Engineer: The target is the PAAR domain-containing protein from Klebsiella pneumoniae.

Target sequence: VAELESMLQRPVLHIFRGATIGSLTRHGGVIRETSGKSTLDGHYSARVGDKVVYPDGREATIICGAGKGRVMHGESMALVGSMLDNGDEIISTPQGCQMFVFREGDALPDGFLTVPGDKH

Starting minibinder sequence: SLSPEQRKKMREIAKVMGKHAKELLEQNGGKPYNVPLQQYQDKELRKLYDDLKKSKHDDDVLVYESDDLKIYLDKDINFFVVPKQ

Computed backbone of the complex, before any changes:
């Protein structure tokens, strides 16, 4: 408790929000379906492995998320900031409630926004 | 359901979180928000999360209240923060 109290006195550095059906990507993709039925603020929550669909019908796969910060049925939650296997990035989310909050000096959960094979 | 010891620890931690929750409400535009206990790497919080995951509860549990806000533990083991009107 004492360590937590000290940590919480530090300034907020980053806020990350869960991605859902309706989240958009930088290069024009959208999440239209999710592999589970979990919701964030009434929106279906996306996970690593879910697909993004482009206007031309091509798809890409979400390849990173919250890591050990939130696992839903064996896969981590996708976030604003998650990368896709084509190099695109999720940039928006329609849900306004769920967030991850990290302050200066916080340790990130294992695998948080870590692309497989990358060094961090 | 939670043991008396687990409830005491949960409320102790929620009180600490509650002291800093107003800032986060402002960051969220004054709207309710939740954060997963799972995100924290603090040893006590990780242990609490693991213990809570073993317990079943279907209802939100009020764990902290101030003049400005309430905090609930929800069924997905998030701290759910709601502003008071």
């Amino acid at each position: 408790v004492a360590e937590l109290e000290s940590m919480l006195q530090r300034p907020v550095l980053h806020i990350f929000r869960g991605a859902t059906i309706g989240s958009l990507t930088r290069h024009g993709g959208v999440i239209r379906e999710t592999s589970g039925k979990s919701t964030l603020d009434g929106h279906y929550s996306a996970r690593v492995g879910d697909k993004v669909v482009y206007p031309d019908g091509r798809e890409a796969t979400i390849i990173c998320g919250a890591g050990k910060g939130r696992v839903m049925h064996g896969e981590s939650m996708a976030l604003v900031g998650s990368m896709l296997d084509n190099g695109d990035e999720i940039i928006s989310t329609p849900q306004g409630c769920q967030m991850f909050v990290f302050r200066e000096g916080d340790a990130l959960p294992d695998g948080f926004l870590t692309v497989p094979g990358d060094k961090h | 359901s939670l043991s008396p010891e687990q409830r005491k620890k949960m409320r102790e931690i929620a009180k600490v979180m509650g002291k800093h929750a107003k800032e986060l409400l402002e960051q969220n535009g004054g709207k309710p928000y939740n954060v997963p206990l799972q995100q924290y790497q603090d040893k006590e919080l990780r242990k609490l999360y693991d213990d809570l995951k073993k317990s079943k509860h279907d209802d939100d549990v009020l764990v902290y209240e101030s003049d400005d806000l309430k905090i609930y533990l929800d069924k997905d083991i998030n701290f759910f923060v709601v502003p008071k009107q």

Analyst: All structures and outcomes here are computed predictions rather than measurements.

Engineer: The first trial changes binder tyrosine 33 to phenylalanine and asparagine 78 to tyrosine. Tyr33, in strand 1, rests on target Met99, while Asn78, in strand 4, grazes target Arg70. Weaker or stronger?

Analyst: Neither, as predicted, so the starting design remains the baseline. Phe33 keeps the Met99 contact, and Tyr78 lies against target Arg70 and Gln98, hydrogen bonding to the arginine. The added contacts bring no evident benefit.

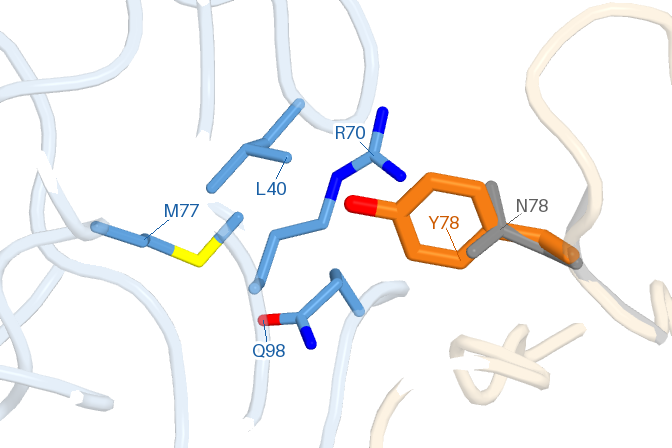
Asparagine 78 to tyrosine near target Arg70 and Gln98, with the old side chain gray, the new one orange and target residues blue. The close-ups each come from a single predicted structure, whose polar contacts are dashed; the discussion ignores those that don't recur across predictions.

Engineer: Loop residue Gln38 touches target Gly69 and Arg70 and hydrogen bonds to the Val71 backbone. Could you tell me whether glutamine 38 to glutamate makes a weaker binder?

Analyst: Not weaker; predicted to be stronger, in fact, and it becomes the baseline. Glu38 trades the backbone bond for a salt bridge with target Arg70, which also gains a hydrogen bond from binder Asn78. A negative charge probably suits this positive patch.

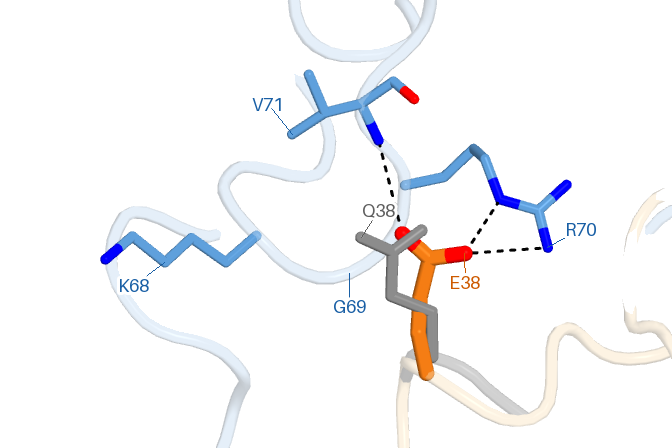
Glutamine 38 to glutamate, beside target Lys68, Gly69, Arg70 and Val71.

Engineer: Binder Tyr33 lies on target Met99, and Phe80, in strand 4, on target Cys97. With tyrosine 33 to aspartate and phenylalanine 80 to tyrosine, would binding suffer?

Analyst: Yes, predicted binding suffers badly, and the baseline stays. No reliable bound arrangement emerges. A charge against greasy methionine could be costly, but the two edits cannot be separated.

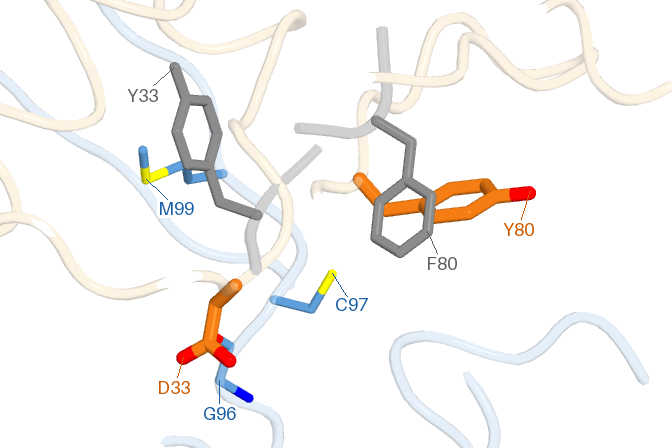
Tyrosine 33 to aspartate and phenylalanine 80 to tyrosine, overlaid on the earlier pose near target Cys97 and Met99.

Engineer: Next come glycine 18 to alanine in helix 1 and aspartate 59 to glutamate in a loop. Neither original residue consistently touches the target. Weaker or stronger?

Analyst: Stronger in the prediction, so both join the baseline. Neither new residue makes a lasting contact, and binder Met17 loses target Leu4, so contacts don't explain the gain. Alanine may steady the helix, though its effect isn't isolated.

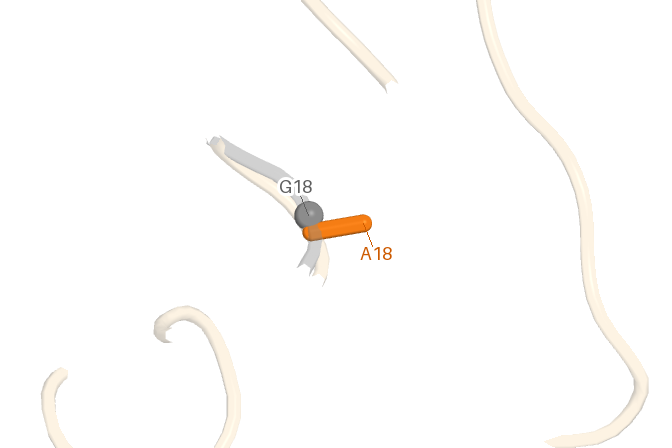
Glycine 18 to alanine, with no target residue near enough to draw.

Engineer: I wonder whether phenylalanine 80 to arginine, replacing the ring on target Cys97, weakens the binder.

Analyst: Yes, it is predicted to be weaker and is not kept. Arg80 finds no stable partner, although binder Val16 picks up target Leu4. The nonpolar cysteine probably suits a ring better than a flexible, charged side chain.

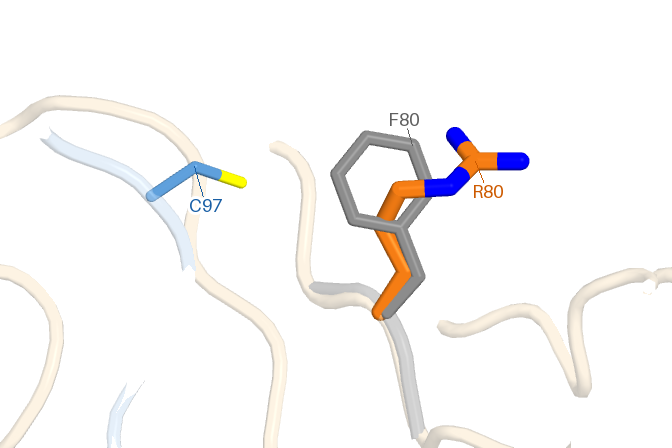
Phenylalanine 80 to arginine, beside target Cys97.

Engineer: In helix 1, Ile13 just brushes target Val1 and Leu4. If isoleucine 13 to methionine accompanies phenylalanine 80 to arginine, does binding suffer?

Analyst: Yes, modelled binding falls far below the baseline, which stands. Neither new residue holds on to the target, and the salt bridges from binder Lys19 and Glu23 to target Glu5 and Arg103 disappear. The combination may unsettle how helix 1 sits.

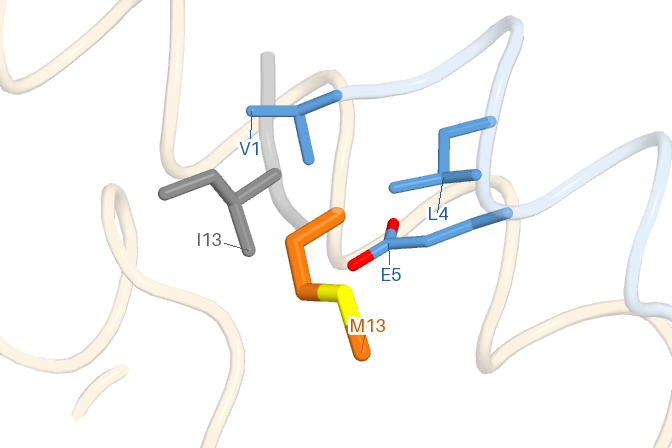
Isoleucine 13 to methionine, near target Val1, Leu4 and Glu5.

Engineer: Now tyrosine 33 to isoleucine and glutamate 38 to asparagine, replacing the partners of target Met99 and Arg70. Weaker or stronger?

Analyst: Much weaker, by prediction, so neither is kept. Ile33 still meets Met99, while Asn38 bonds to the backbone of target Lys68 and Gly69 but forms no salt bridge. Losing that charge pair plausibly matters, though binder Glu23 and Gln27 also lose contacts and either edit could contribute.

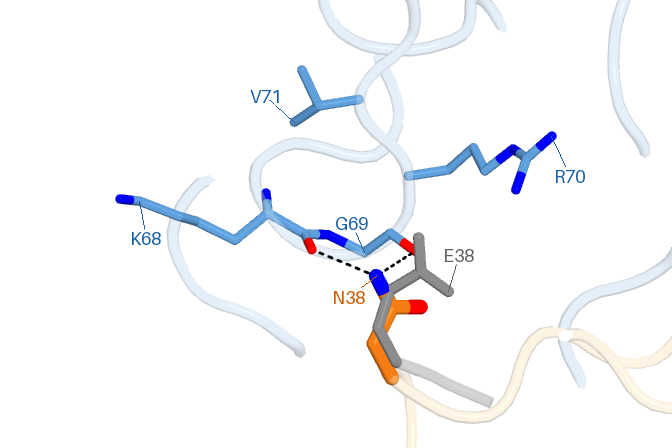
Glutamate 38 to asparagine, beside target Lys68, Gly69 and Arg70.

Engineer: Asn28, in helix 1, hydrogen bonds to target Arg17 and the Gly96 backbone. The backbone of binder loop residue Asp76 bonds to target Arg70. Might asparagine 28 to aspartate with aspartate 76 to asparagine make a weaker binder?

Analyst: Yes, far weaker as computed, with no dependable placement, so the baseline holds. Aspartate cannot donate a side-chain hydrogen bond to a backbone carbonyl, and Asn76 removes a negative charge near target Arg70. Either might be responsible.

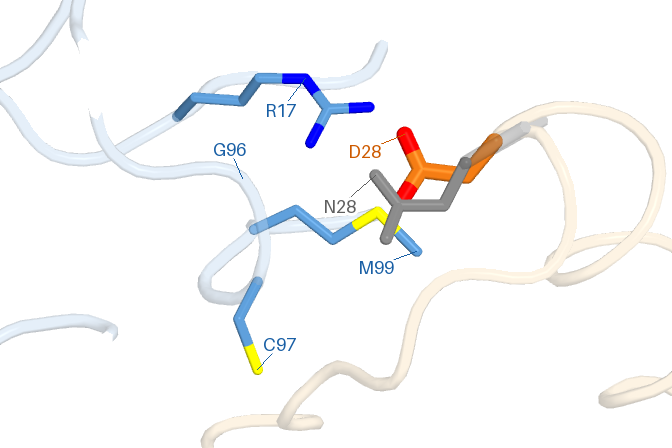
Asparagine 28 to aspartate, overlaid on the earlier pose near target Arg17 and Gly96.

Engineer: In strand 1, Tyr33 covers target Met99, and Val35 lightly touches target Met99 and Val101. Would binding suffer from tyrosine 33 to phenylalanine plus valine 35 to alanine?

Analyst: Yes, it is expected to suffer greatly, and both are dropped. Phe33 stays on Met99, which Ala35 only skims. Since Phe33 is tolerated in the first trial's pairing, suspicion falls on alanine, which has less bulk and favors strands less than valine.

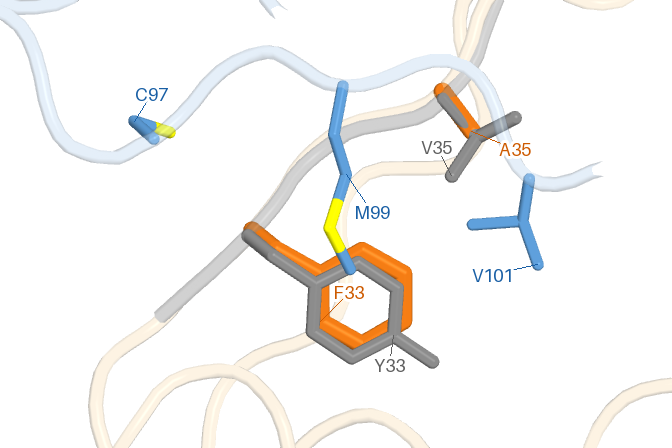
Tyrosine 33 to phenylalanine and valine 35 to alanine, near target Met99 and Val101.

Engineer: Leu24, in helix 1, sits against target Val101, and loop residue Gln41 against target Ala107. Weaker or stronger with leucine 24 to arginine and glutamine 41 to arginine?

Analyst: Far weaker in the prediction, leaving the baseline unchanged. Arg41 spreads across target Ala107, Leu108 and Pro109. Arg24 reaches target Val12, Ile15 and Met99 but lies near the positive Arg103, and binder His20 loses target Leu8 and Gln9. Repulsion and a charge in a greasy patch may outweigh the new contacts.

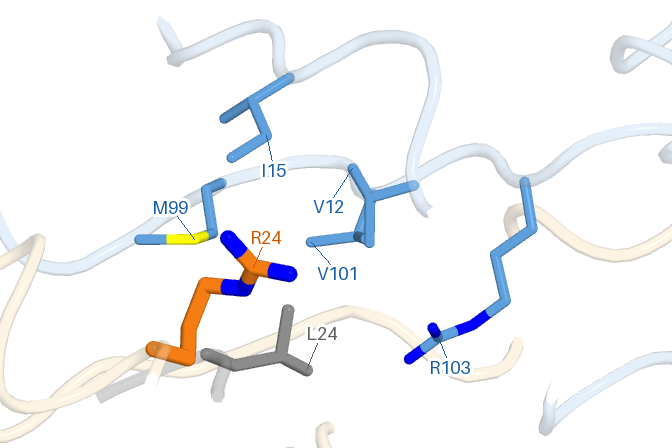
Leucine 24 to arginine, among target Val12, Ile15, Met99, Val101 and Arg103.

Engineer: Binder Ile13 grazes target Val1 and Leu4, and Arg46, in helix 2, grazes target Lys68. Can you tell me whether isoleucine 13 to methionine with arginine 46 to glutamine weakens binding?

Analyst: It actually strengthens predicted binding, and this becomes the baseline. Met13 settles onto target Val1 and Leu4, and binder Val16 and Met17 regain Leu4. Gln46 has no lasting contact. Better nonpolar packing or less repulsion from Lys68 could explain it. Met13 makes no such contacts when paired with Arg80, so its fit seems to depend on context.

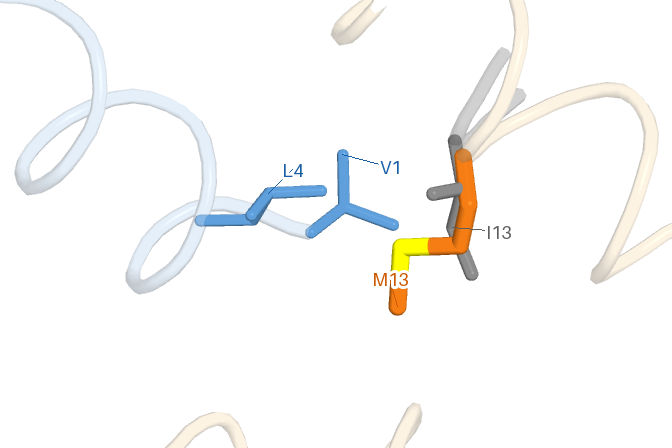
Isoleucine 13 to methionine, beside target Val1 and Leu4.

Engineer: Met17, in helix 1, nestles against target Leu4 and Leu8, and binder Val35 now rests on target Met99. With methionine 17 to arginine and valine 35 to glycine, would binding suffer?

Analyst: Yes, severely in the prediction, so neither carries forward. The binder has no trustworthy placement. Charge among leucines and a floppy glycine in a strand are both plausible causes.

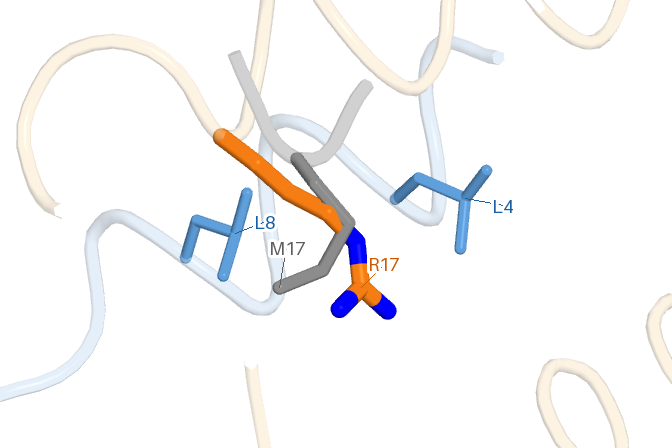
Methionine 17 to arginine, near target Leu4 and Leu8.

Engineer: Loop residue Gln39 lies against target Phe100 and Phe102 and hydrogen bonds to the Val101 backbone. Weaker or stronger with glutamine 39 to glutamate?

Analyst: Much weaker, as modelled, and the baseline stays. There is no reliable complex to inspect, but glutamate has nearly the same shape, so the likely costs are a lost hydrogen bond donor and a charge beside aromatic rings. The same substitution helps at position 38, where a target arginine can pair with it.

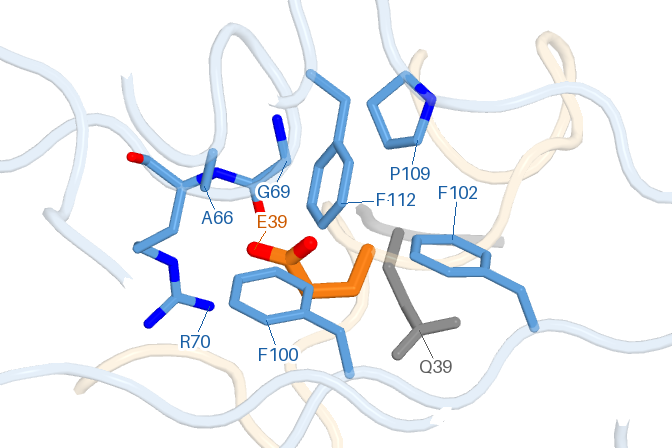
Glutamine 39 to glutamate, overlaid on the earlier pose near target Phe100 and Phe102.

Engineer: In that loop, Leu37 skims target Arg70 while Glu38 forms a salt bridge with it. I wonder whether leucine 37 to alanine with glutamate 38 to tyrosine gives a weaker binder.

Analyst: Yes, predicted to be far weaker, and both are set aside. Ala37 makes no steady contact, Tyr38 keeps only target Gly69, and binder Asp76 loses its bond to Arg70. New packing by binder Tyr40 and Gln41 apparently cannot offset the looser hold on that arginine.

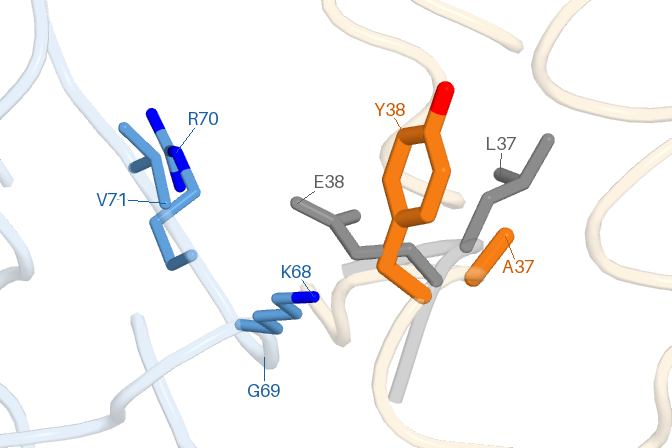
Glutamate 38 to tyrosine and leucine 37 to alanine, near target Gly69 and Arg70.

Engineer: Glu23, in helix 1, pairs with target Arg103, and binder Gln41 touches target Ala107. Would glutamate 23 to aspartate with glutamine 41 to tryptophan hurt binding?

Analyst: Yes, computed binding drops sharply, so the baseline stands. Neither new residue keeps a target contact, and binder Leu45 leaves target Leu4. Aspartate may be too short for the salt bridge, though the bulky tryptophan could share the blame.

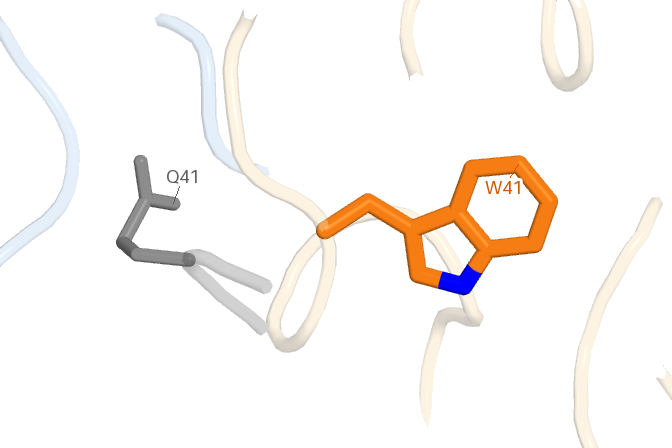
Glutamine 41 to tryptophan, with the old binder overlaid on the new pose and no target residue near enough to draw.

Engineer: Binder Glu38 pairs with target Arg70, while loop residue Asp42 bonds to the target Leu4 backbone, close to the like-charged Glu3. Weaker or stronger with glutamate 38 to tryptophan and aspartate 42 to asparagine?

Analyst: Far weaker by prediction, and neither is retained. Trp38 bonds to the target Gly69 backbone and reaches Phe100 and Pro109, while Asn42 rests on Leu4 without the hydrogen bond. Extra surface and relief of repulsion seem not to repay the lost salt bridge and backbone bond.

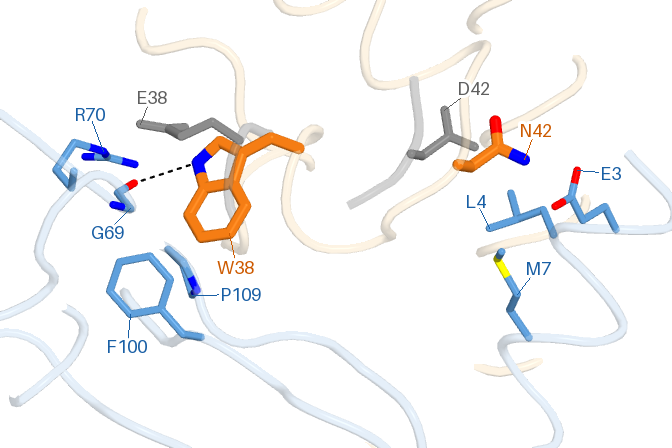
Glutamate 38 to tryptophan and aspartate 42 to asparagine, near target Glu3, Leu4, Gly69, Arg70 and Phe100.

Engineer: Binder Val35 contacts target Met99, and Tyr49, in helix 2, brushes target Arg70 and Val71. Could valine 35 to alanine with tyrosine 49 to phenylalanine weaken the binder?

Analyst: Yes, greatly in the prediction, so the baseline holds. Ala35 hardly reaches Met99, Phe49 has no stable contact, and binder Glu38 loses its packing against target Gly69 and Arg70. Shrinking Val35 again accompanies a large loss, suggesting that its bulk matters, although no trial changes it alone.

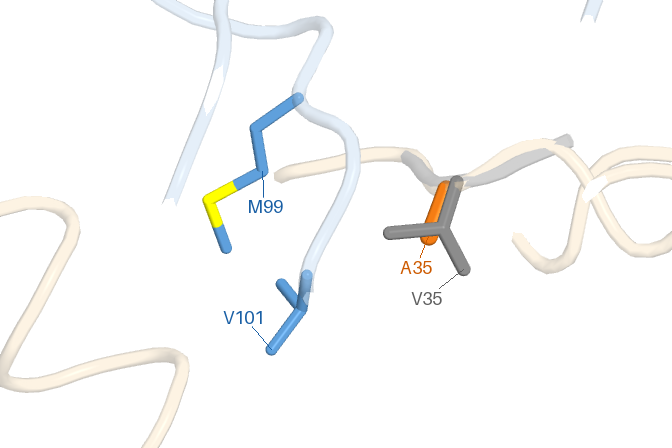
Valine 35 to alanine, beside target Met99 and Val101.

Engineer: Which design is best overall?

Analyst: The one combining isoleucine 13 to methionine, glycine 18 to alanine, glutamine 38 to glutamate, arginine 46 to glutamine and aspartate 59 to glutamate. Its predicted binding is far better than the starting design's, with a confidently modelled interface.

Final sequence: SLSPEQRKKMREMAKVMAKHAKELLEQNGGKPYNVPLEQYQDKELQKLYDDLKKSKHDEDVLVYESDDLKIYLDKDINFFVVPKQ

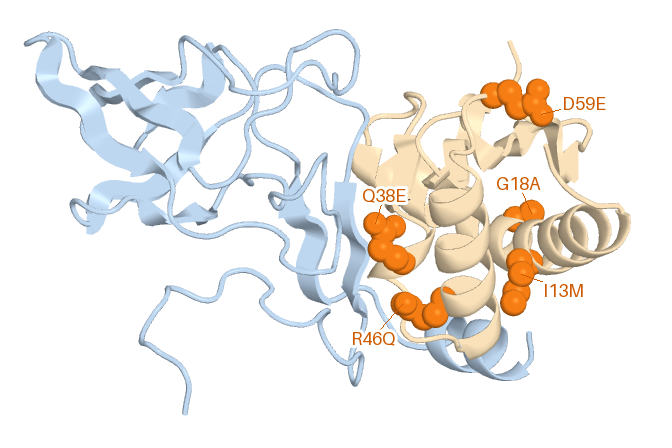
The whole final complex, with the target pale blue, the binder pale orange and side chains that differ from the start as orange spheres.

Engineer: What does this target want from a binder?

Analyst: The predictions favor nonpolar side chains at binder positions 13, 16 and 17 around target Leu4, and at 24, 33, 35 and 80 along target Cys97, Met99 and Val101. There, binder Asn34 pairs backbone to backbone with the target's strand.

Around those patches they favor matched charges: binder Glu38 with target Arg70, the best supported, then binder Glu23 and Lys19 with target Arg103 and Glu5. A neutral amide suits position 39, and possibly 28.

They disfavor charge at 39 or 80 and, judging from paired edits, at 17, 24 or 33. Shrinking Val35, shortening Glu23 and trading Glu38 for a neutral residue also look best avoided, even when new contacts appear elsewhere.